Designing a minibinder against a HicB family antitoxin

The target is a type II toxin-antitoxin system HicB family antitoxin from Negativicoccus succinicivorans, possibly just one domain: MNKRYPAIFTKEGSGKYAVSFPDLDGCYTCGNSPNEAMENAAEASGLFLVSALEDGETVPEPSKLEDITCDENEIVAYVVADINDTQDLRNKT

The starting minibinder has 63 residues: QFAPYFKPQIELLSALYKEMADNFELLKELVREFRQAVKNGEPFPAEKLLEFREKYRAKRAAQ

The predicted pose of the binder on its target:
Amino acid sequence: MNKRYPAIFTKEGSGKYAVSFPDLDGCYTCGNSPNEAMENAAEASGLFLVSALEDGETVPEPSKLEDITCDENEIVAYVVADINDTQDLRNKT
Amino acid sequence: QFAPYFKPQIELLSALYKEMADNFELLKELVREFRQAVKNGEPFPAEKLLEFREKYRAKRAAQ
Repeated sequence: MNKRYPAIFTKEGSGKYAVSFPDLDGCYTCGNSPNEAMENAAEASGLFLVSALEDGETVPEPSKLEDITCDENEIVAYVVADINDTQDLRNKT
Repeated sequence: QFAPYFKPQIELLSALYKEMADNFELLKELVREFRQAVKNGEPFPAEKLLEFREKYRAKRAAQ
């Protein structure tokens, strides 16, 4: 199952982007560009959800993008958590 | 949240996700450590980043 979670992309003074998920507390990553940060965010959130599901937890309900507030140096966007493509049990293997 | 106080540690975490991309079990264990720290109200488990990197590199060297 693929779920979309809002993520906060914070541009740092170095030009890198830090990524956090309001609904996935403890899930962080970063990237050297917006595209890299988005790719890393999809992978990190997928791993987070798989780890939680393996522990018998349910996935959190995603917040709505419009309900997330951010600062001037932040951008909020949906990230598709890549749970089906990052698992050990890839369908093609 | 963790991010404001450990930006270099988040960069190390991101690099570790890339380095360990072929070992999903180890990645899931690392993420579990972070989830557990949040649940316990504990600080960012920075020592785990170095511990898992060492574990991964040792396993890779044995291949």

The binder meets its site mainly with two helices. Helix 1 crosses a target strand carrying Y28, T29 and C30. Helix 2 lies against the target's helical L47, F48 and S51, beside an acidic cluster of E54, D55 and E57.

Every structure and outcome here comes from computation, and no affinity is measured. Each trial makes substitutions in the parent sequence, the best binder so far, and they carry forward only if the prediction improves.

1. We begin with Q1→M/F2→W/K18→I/R35→M. Q1 grazes target D25, F2 rests on target Y28, and K18 pairs with target E36. R35 lies against target F48 and A52, hydrogen-bonds to S51, and forms salt bridges with D55 and E57. Predicted affinity falls sharply, and the binder cannot be placed reliably. Methionine cannot reproduce arginine's polar network, a plausible cause, though the other substitutions may contribute.

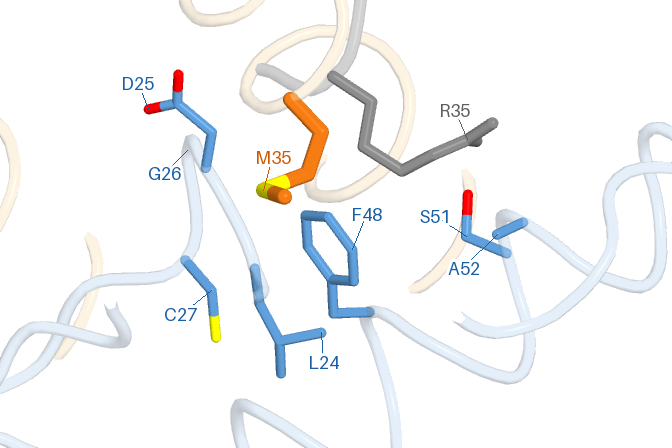
R35→M overlaid on the parent's pose, with the old side chain gray, the new one orange, and target residues including F48, S51 and A52 blue. Throughout, dashed lines are the polar contacts of just the one model drawn; the text goes by what most predictions agree on, which may be fewer bonds.

2. Next is K7→L/I10→D/Y17→W/F34→Q. K7 touches target E12, I10 covers the target's Y28 to C30 strand, Y17 meets target A44 and L47, and F34 skims target G26. The variant comes out far behind in the prediction, with no dependable binding mode. Burying a charge at position 10 is probably costly, and tryptophan may crowd position 17.

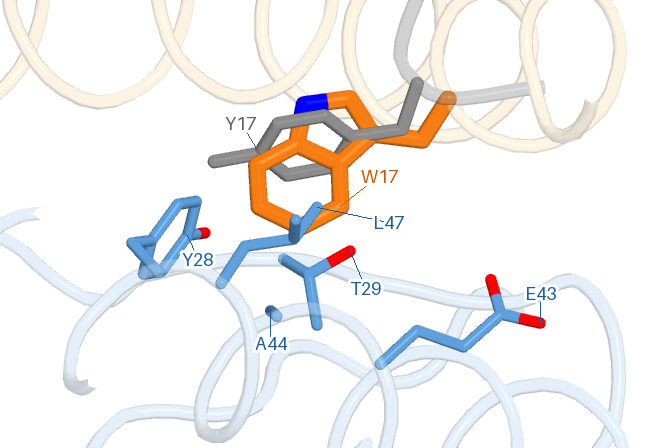
Y17→W beside target E43, A44 and L47.

3. In K7→L/E25→I/V38→P, the original K7 contacts target E12 and V38 contacts target D25, while binder E25 has no regular partner. This is expected to be a weaker binder. L7 still reaches target E12, but P38 loses its contact, and neighboring K39 loses its salt bridge to target E57. Proline may distort the end of helix 2.

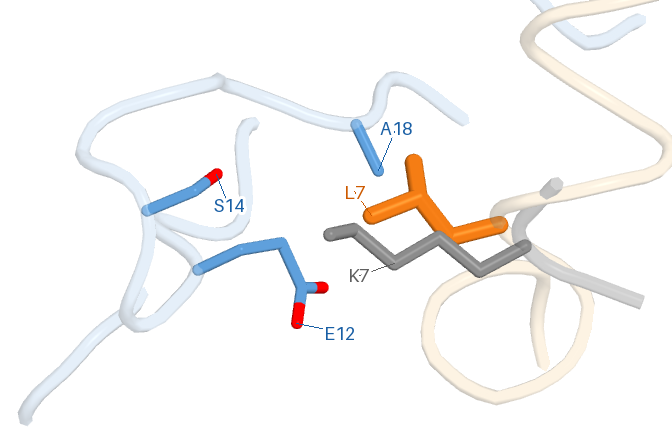
K7→L near target E12, S14 and A18.

4. Now consider E11→D/E25→D/L27→M/K39→E. E11 and K39 form salt bridges with target K16 and E57 respectively, L27 leans on target L47, and E25 has no lasting contact. Predicted affinity drops steeply, leaving no trustworthy complex. The shorter aspartate may struggle to reach target K16, and the reversed charge at position 39 may repel target E57.

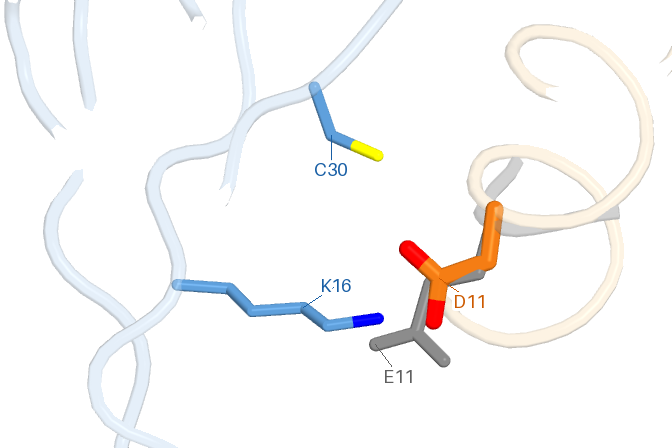
E11→D with target K16 and C30.

5. F2→N/L13→G/S14→R/V31→N alters the opening loop and both contact helices. F2 and, faintly, L13 touch target Y28. Binder S14 hydrogen-bonds to target T29 and the C30 backbone, and V31 sits among target L47, F48 and S51. A much weaker binder is expected, and its placement is uncertain. Arginine may not fit against the strand, glycine tends to loosen helices, and asparagine seems ill suited to a largely nonpolar patch.

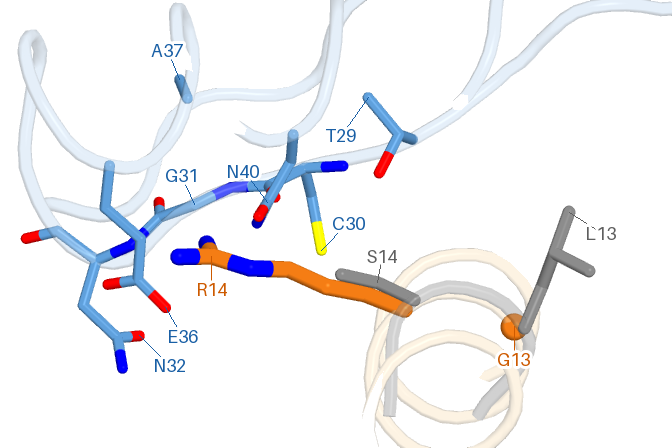
S14→R/L13→G overlaid on the parent's pose, near target T29, C30 and N40.

6. F2→I, on its own, replaces the loop's ring against target Y28. Predicted affinity is essentially unchanged. I2 keeps that contact and also reaches target S20, suggesting that a nonpolar side chain here need not be aromatic. The parent sequence keeps F2.

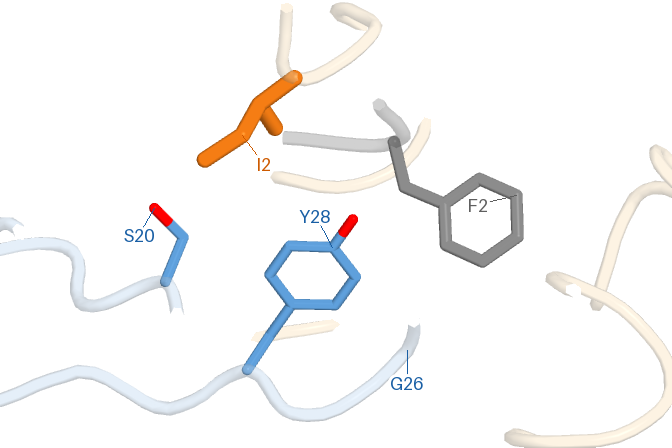
F2→I beside target S20, G26 and Y28.

7. With Q1→M/I10→A/F24→E, we change Q1, at the edge of target D25; I10, over the target strand; and F24, against target T86 and Q87. The design comes out behind in the prediction. A10 hardly reaches the strand, M1 and E24 have no stable partners, and E11 loses its salt bridge to target K16. Lost nonpolar contact at position 10, 24 or both is the likely cost.

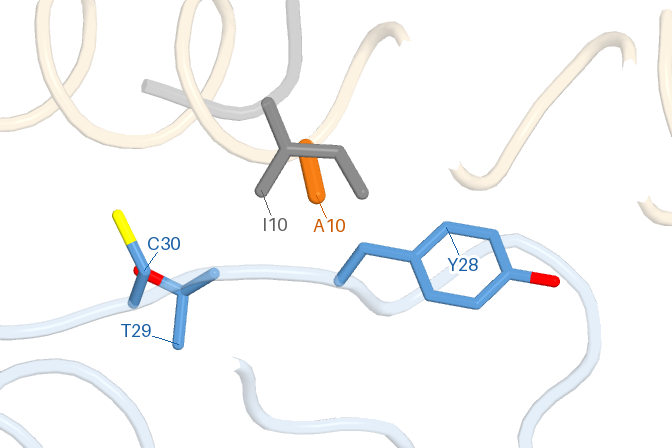
I10→A over target Y28, T29 and C30.

8. Take K7→Y/S14→T/K39→Q/R57→L. K7 touches target E12, binder S14 hydrogen-bonds to the target strand, K39 pairs with target E57, and R57, in helix 3, has no consistent contact. Predicted affinity rises, and this becomes the parent sequence. Y7 spreads across target E12, K16, A18 and C30. T14 keeps serine's hydrogen bonds while adding packing against target C30, and Q39 hydrogen-bonds to the target's D25 backbone. L57 stays out of the interface. Fuller coverage of the strands may explain the gain, but no substitution is isolated.

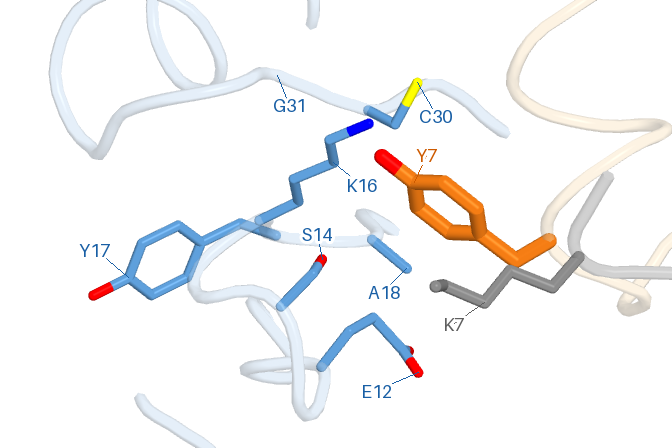
K7→Y among target E12, K16, A18 and C30.

9. V31→A trims a helix 2 residue that now contacts target L47 and S51. The variant comes out ahead in the prediction and is carried forward. A31 touches only target L47, while binder F24 gains contact with that leucine and K28 with target V50. A smaller nonpolar side chain may let the helix settle more snugly, so that its neighbors make up for the contact it gives away.

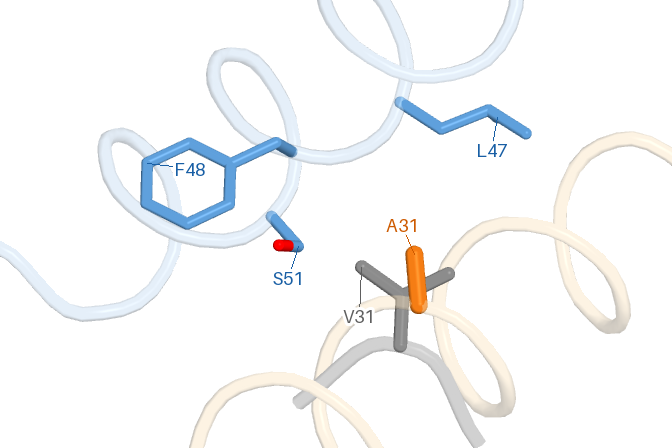
V31→A facing target L47, F48 and S51.

10. Next comes Y7→K/T14→E/K18→S/F24→E. In the current parent sequence, Y7 hydrogen-bonds to target E12 and T14 to target T29, K18 pairs with target E36, and F24 rests against target L47. Predicted affinity falls a long way, and no reliable arrangement emerges. Glutamate may be too long for position 14 and too polar for position 24, and the ring at position 7 is gone too.

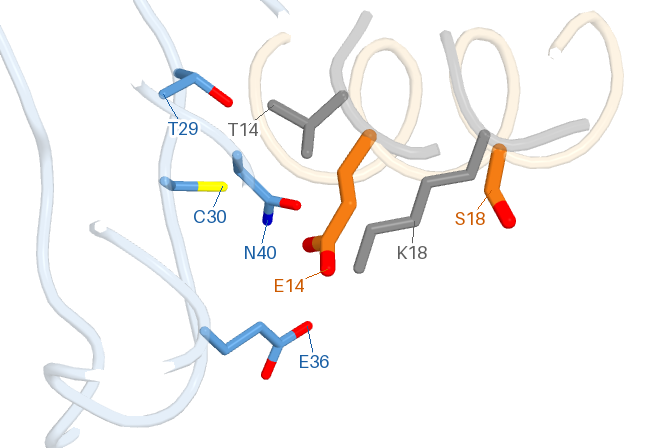
T14→E/K18→S overlaid on the parent's pose, with target T29, C30, E36 and N40.

11. A3→P changes a loop residue with no persistent target contact. The two designs come out about level in the prediction, so A3 stays. P3 also finds no partner, and the loop apparently accommodates proline's restricted backbone.

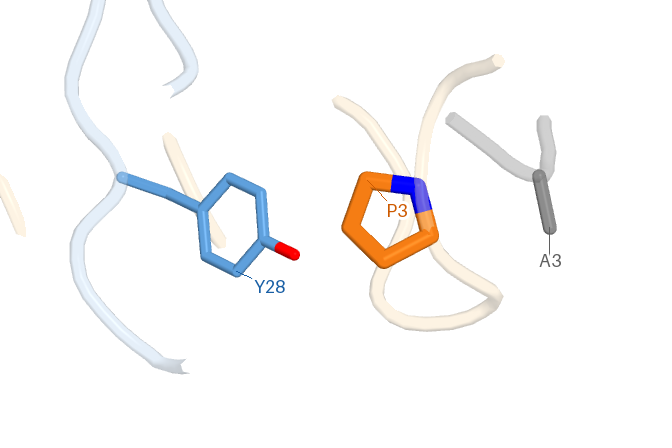
A3→P near target Y28, with the parent overlaid on the variant's pose.

12. In F2→L/Y7→R/T14→I/R32→D, the outgoing F2 touches target A18 and Y28, and Y7 meets target E12 and A18. T14 hydrogen-bonds to target T29, and R32 forms salt bridges with target E54 and D55. This is expected to be a far weaker binder, with no credible docked structure. Isoleucine lacks threonine's hydroxyl, and D32 would put an acid against acids; either could be damaging.

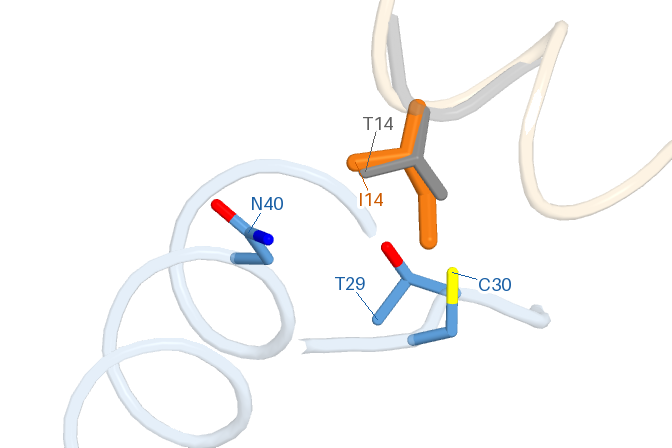
T14→I overlaid on the parent's pose, beside target T29, C30 and N40.

13. Y7→N/L13→A/Q36→F replaces the ring over target E12 and A18, along with two marginal contacts, L13 near target Y28 and Q36 near target D55. The result lands far behind in the prediction. The binder shifts: N7 and A13 are disengaged, F36 only brushes the target, and binder F6 moves onto target E12, K16 and A18. That takeover suggests this surface favors a ring.

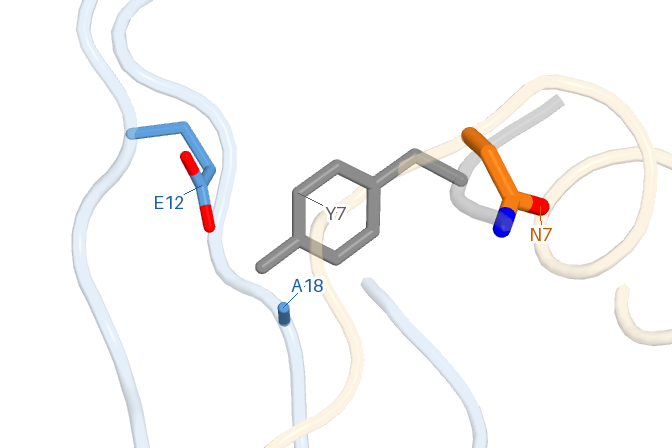
Y7→N with target E12 and A18.

14. Now we have Y7→F/L13→M/F24→M/R32→K. Y7 hydrogen-bonds to target E12, L13 skims target Y28, F24 meets target L47, and R32 pairs with target E54 and D55. Predicted affinity falls. F7 covers the strands without the hydrogen bond, M13 settles against target Y28, M24 contacts target T86 instead, and K32 pairs only with target D55. Binder R35 also loses its bond to the target's S51 backbone. Several modest losses may be adding up.

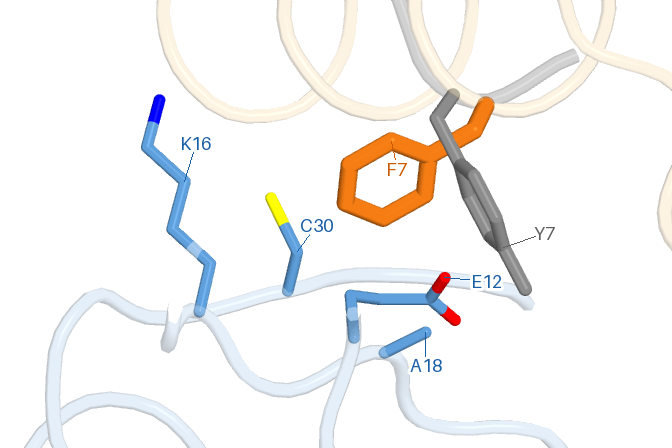
Y7→F against target E12, K16, A18 and C30.

15. Y17→S removes the helix 1 ring lying against target A44 and L47. The variant is expected to be a weaker binder. S17 makes no sustained contact, and the rest of the interface holds, so the loss probably reflects the ring's own packing, which serine is too short to supply.

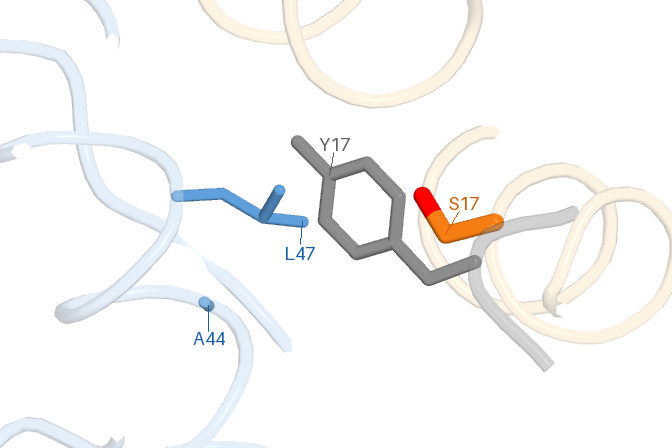
Y17→S opposite target A44 and L47.

16. Consider Q1→S/F2→I/L27→K. Q1 lightly touches target E74, F2 rests on target A18 and Y28, and L27 contacts target L47. A stronger binder is expected, and it becomes the parent sequence. S1 has no regular partner and I2 stays on target Y28. K27 keeps the contact with target L47 and adds a salt bridge to target E43. Lysine's nonpolar stem and charged tip make it the likeliest contributor, since F2→I alone makes little difference in trial 6, but L27→K is not tested separately.

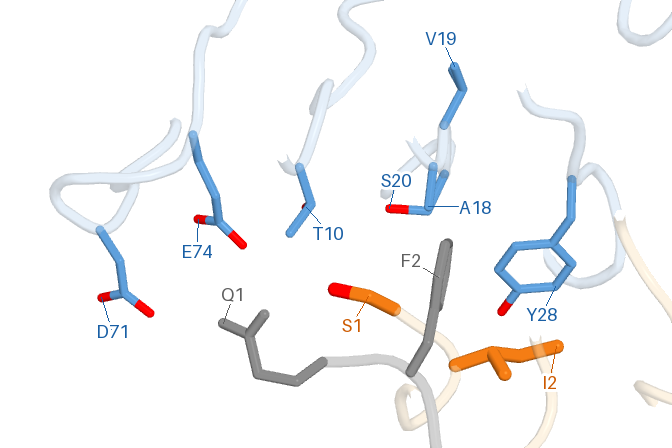
F2→I/Q1→S near target A18, S20, Y28 and E74.

17. K18→Q changes a helix 1 lysine that now only grazes target N40. Predicted affinity holds about steady, and K18 is retained. Q18 hydrogen-bonds to target N40, but that bond may do little more than replace one with water.

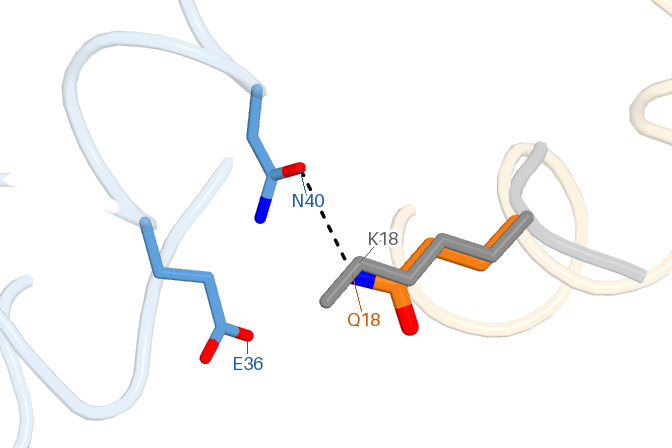
K18→Q beside target E36 and N40.

The best design overall comes from trial 16. It carries Q1→S/F2→I/K7→Y/S14→T/L27→K/V31→A/K39→Q/R57→L, has a confidently modelled interface, and is expected to be a far stronger binder than the start.

Its sequence is: SIAPYFYPQIELLTALYKEMADNFELKKELAREFRQAVQNGEPFPAEKLLEFREKYLAKRAAQ

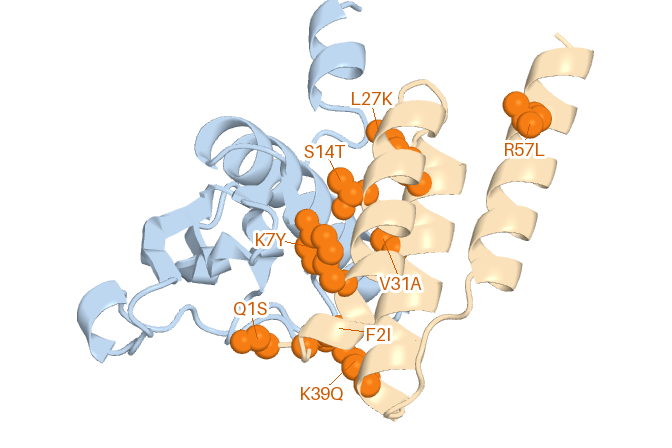
The final complex, with the target pale blue, the binder pale orange, and side chains that differ from the start as orange spheres.

So what does this target want? Along its strands, the predictions favor a binder with tyrosine at 7, a substantial nonpolar residue at 10, glutamate at 11 to meet target K16, and a small hydroxyl-bearing residue at 14. Position 2 accepts phenylalanine or isoleucine. Around target L47, they favor rings at binder positions 17 and 24, alanine at 31, and a lysine at 27 that also reaches target E43. Binder arginines at 32 and 35 complement the acidic cluster, and glutamine at 39 engages the target's D25 backbone.

The preferences at 17 and 31 rest on single substitutions, while most others are inferred from contacts and grouped changes. With that caution, the predictions argue against shrinking positions 7, 10 or 17, putting bulk or charge at 14, introducing proline or glycine into the contact helices, and placing acids against the target's nonpolar patches or its acidic cluster.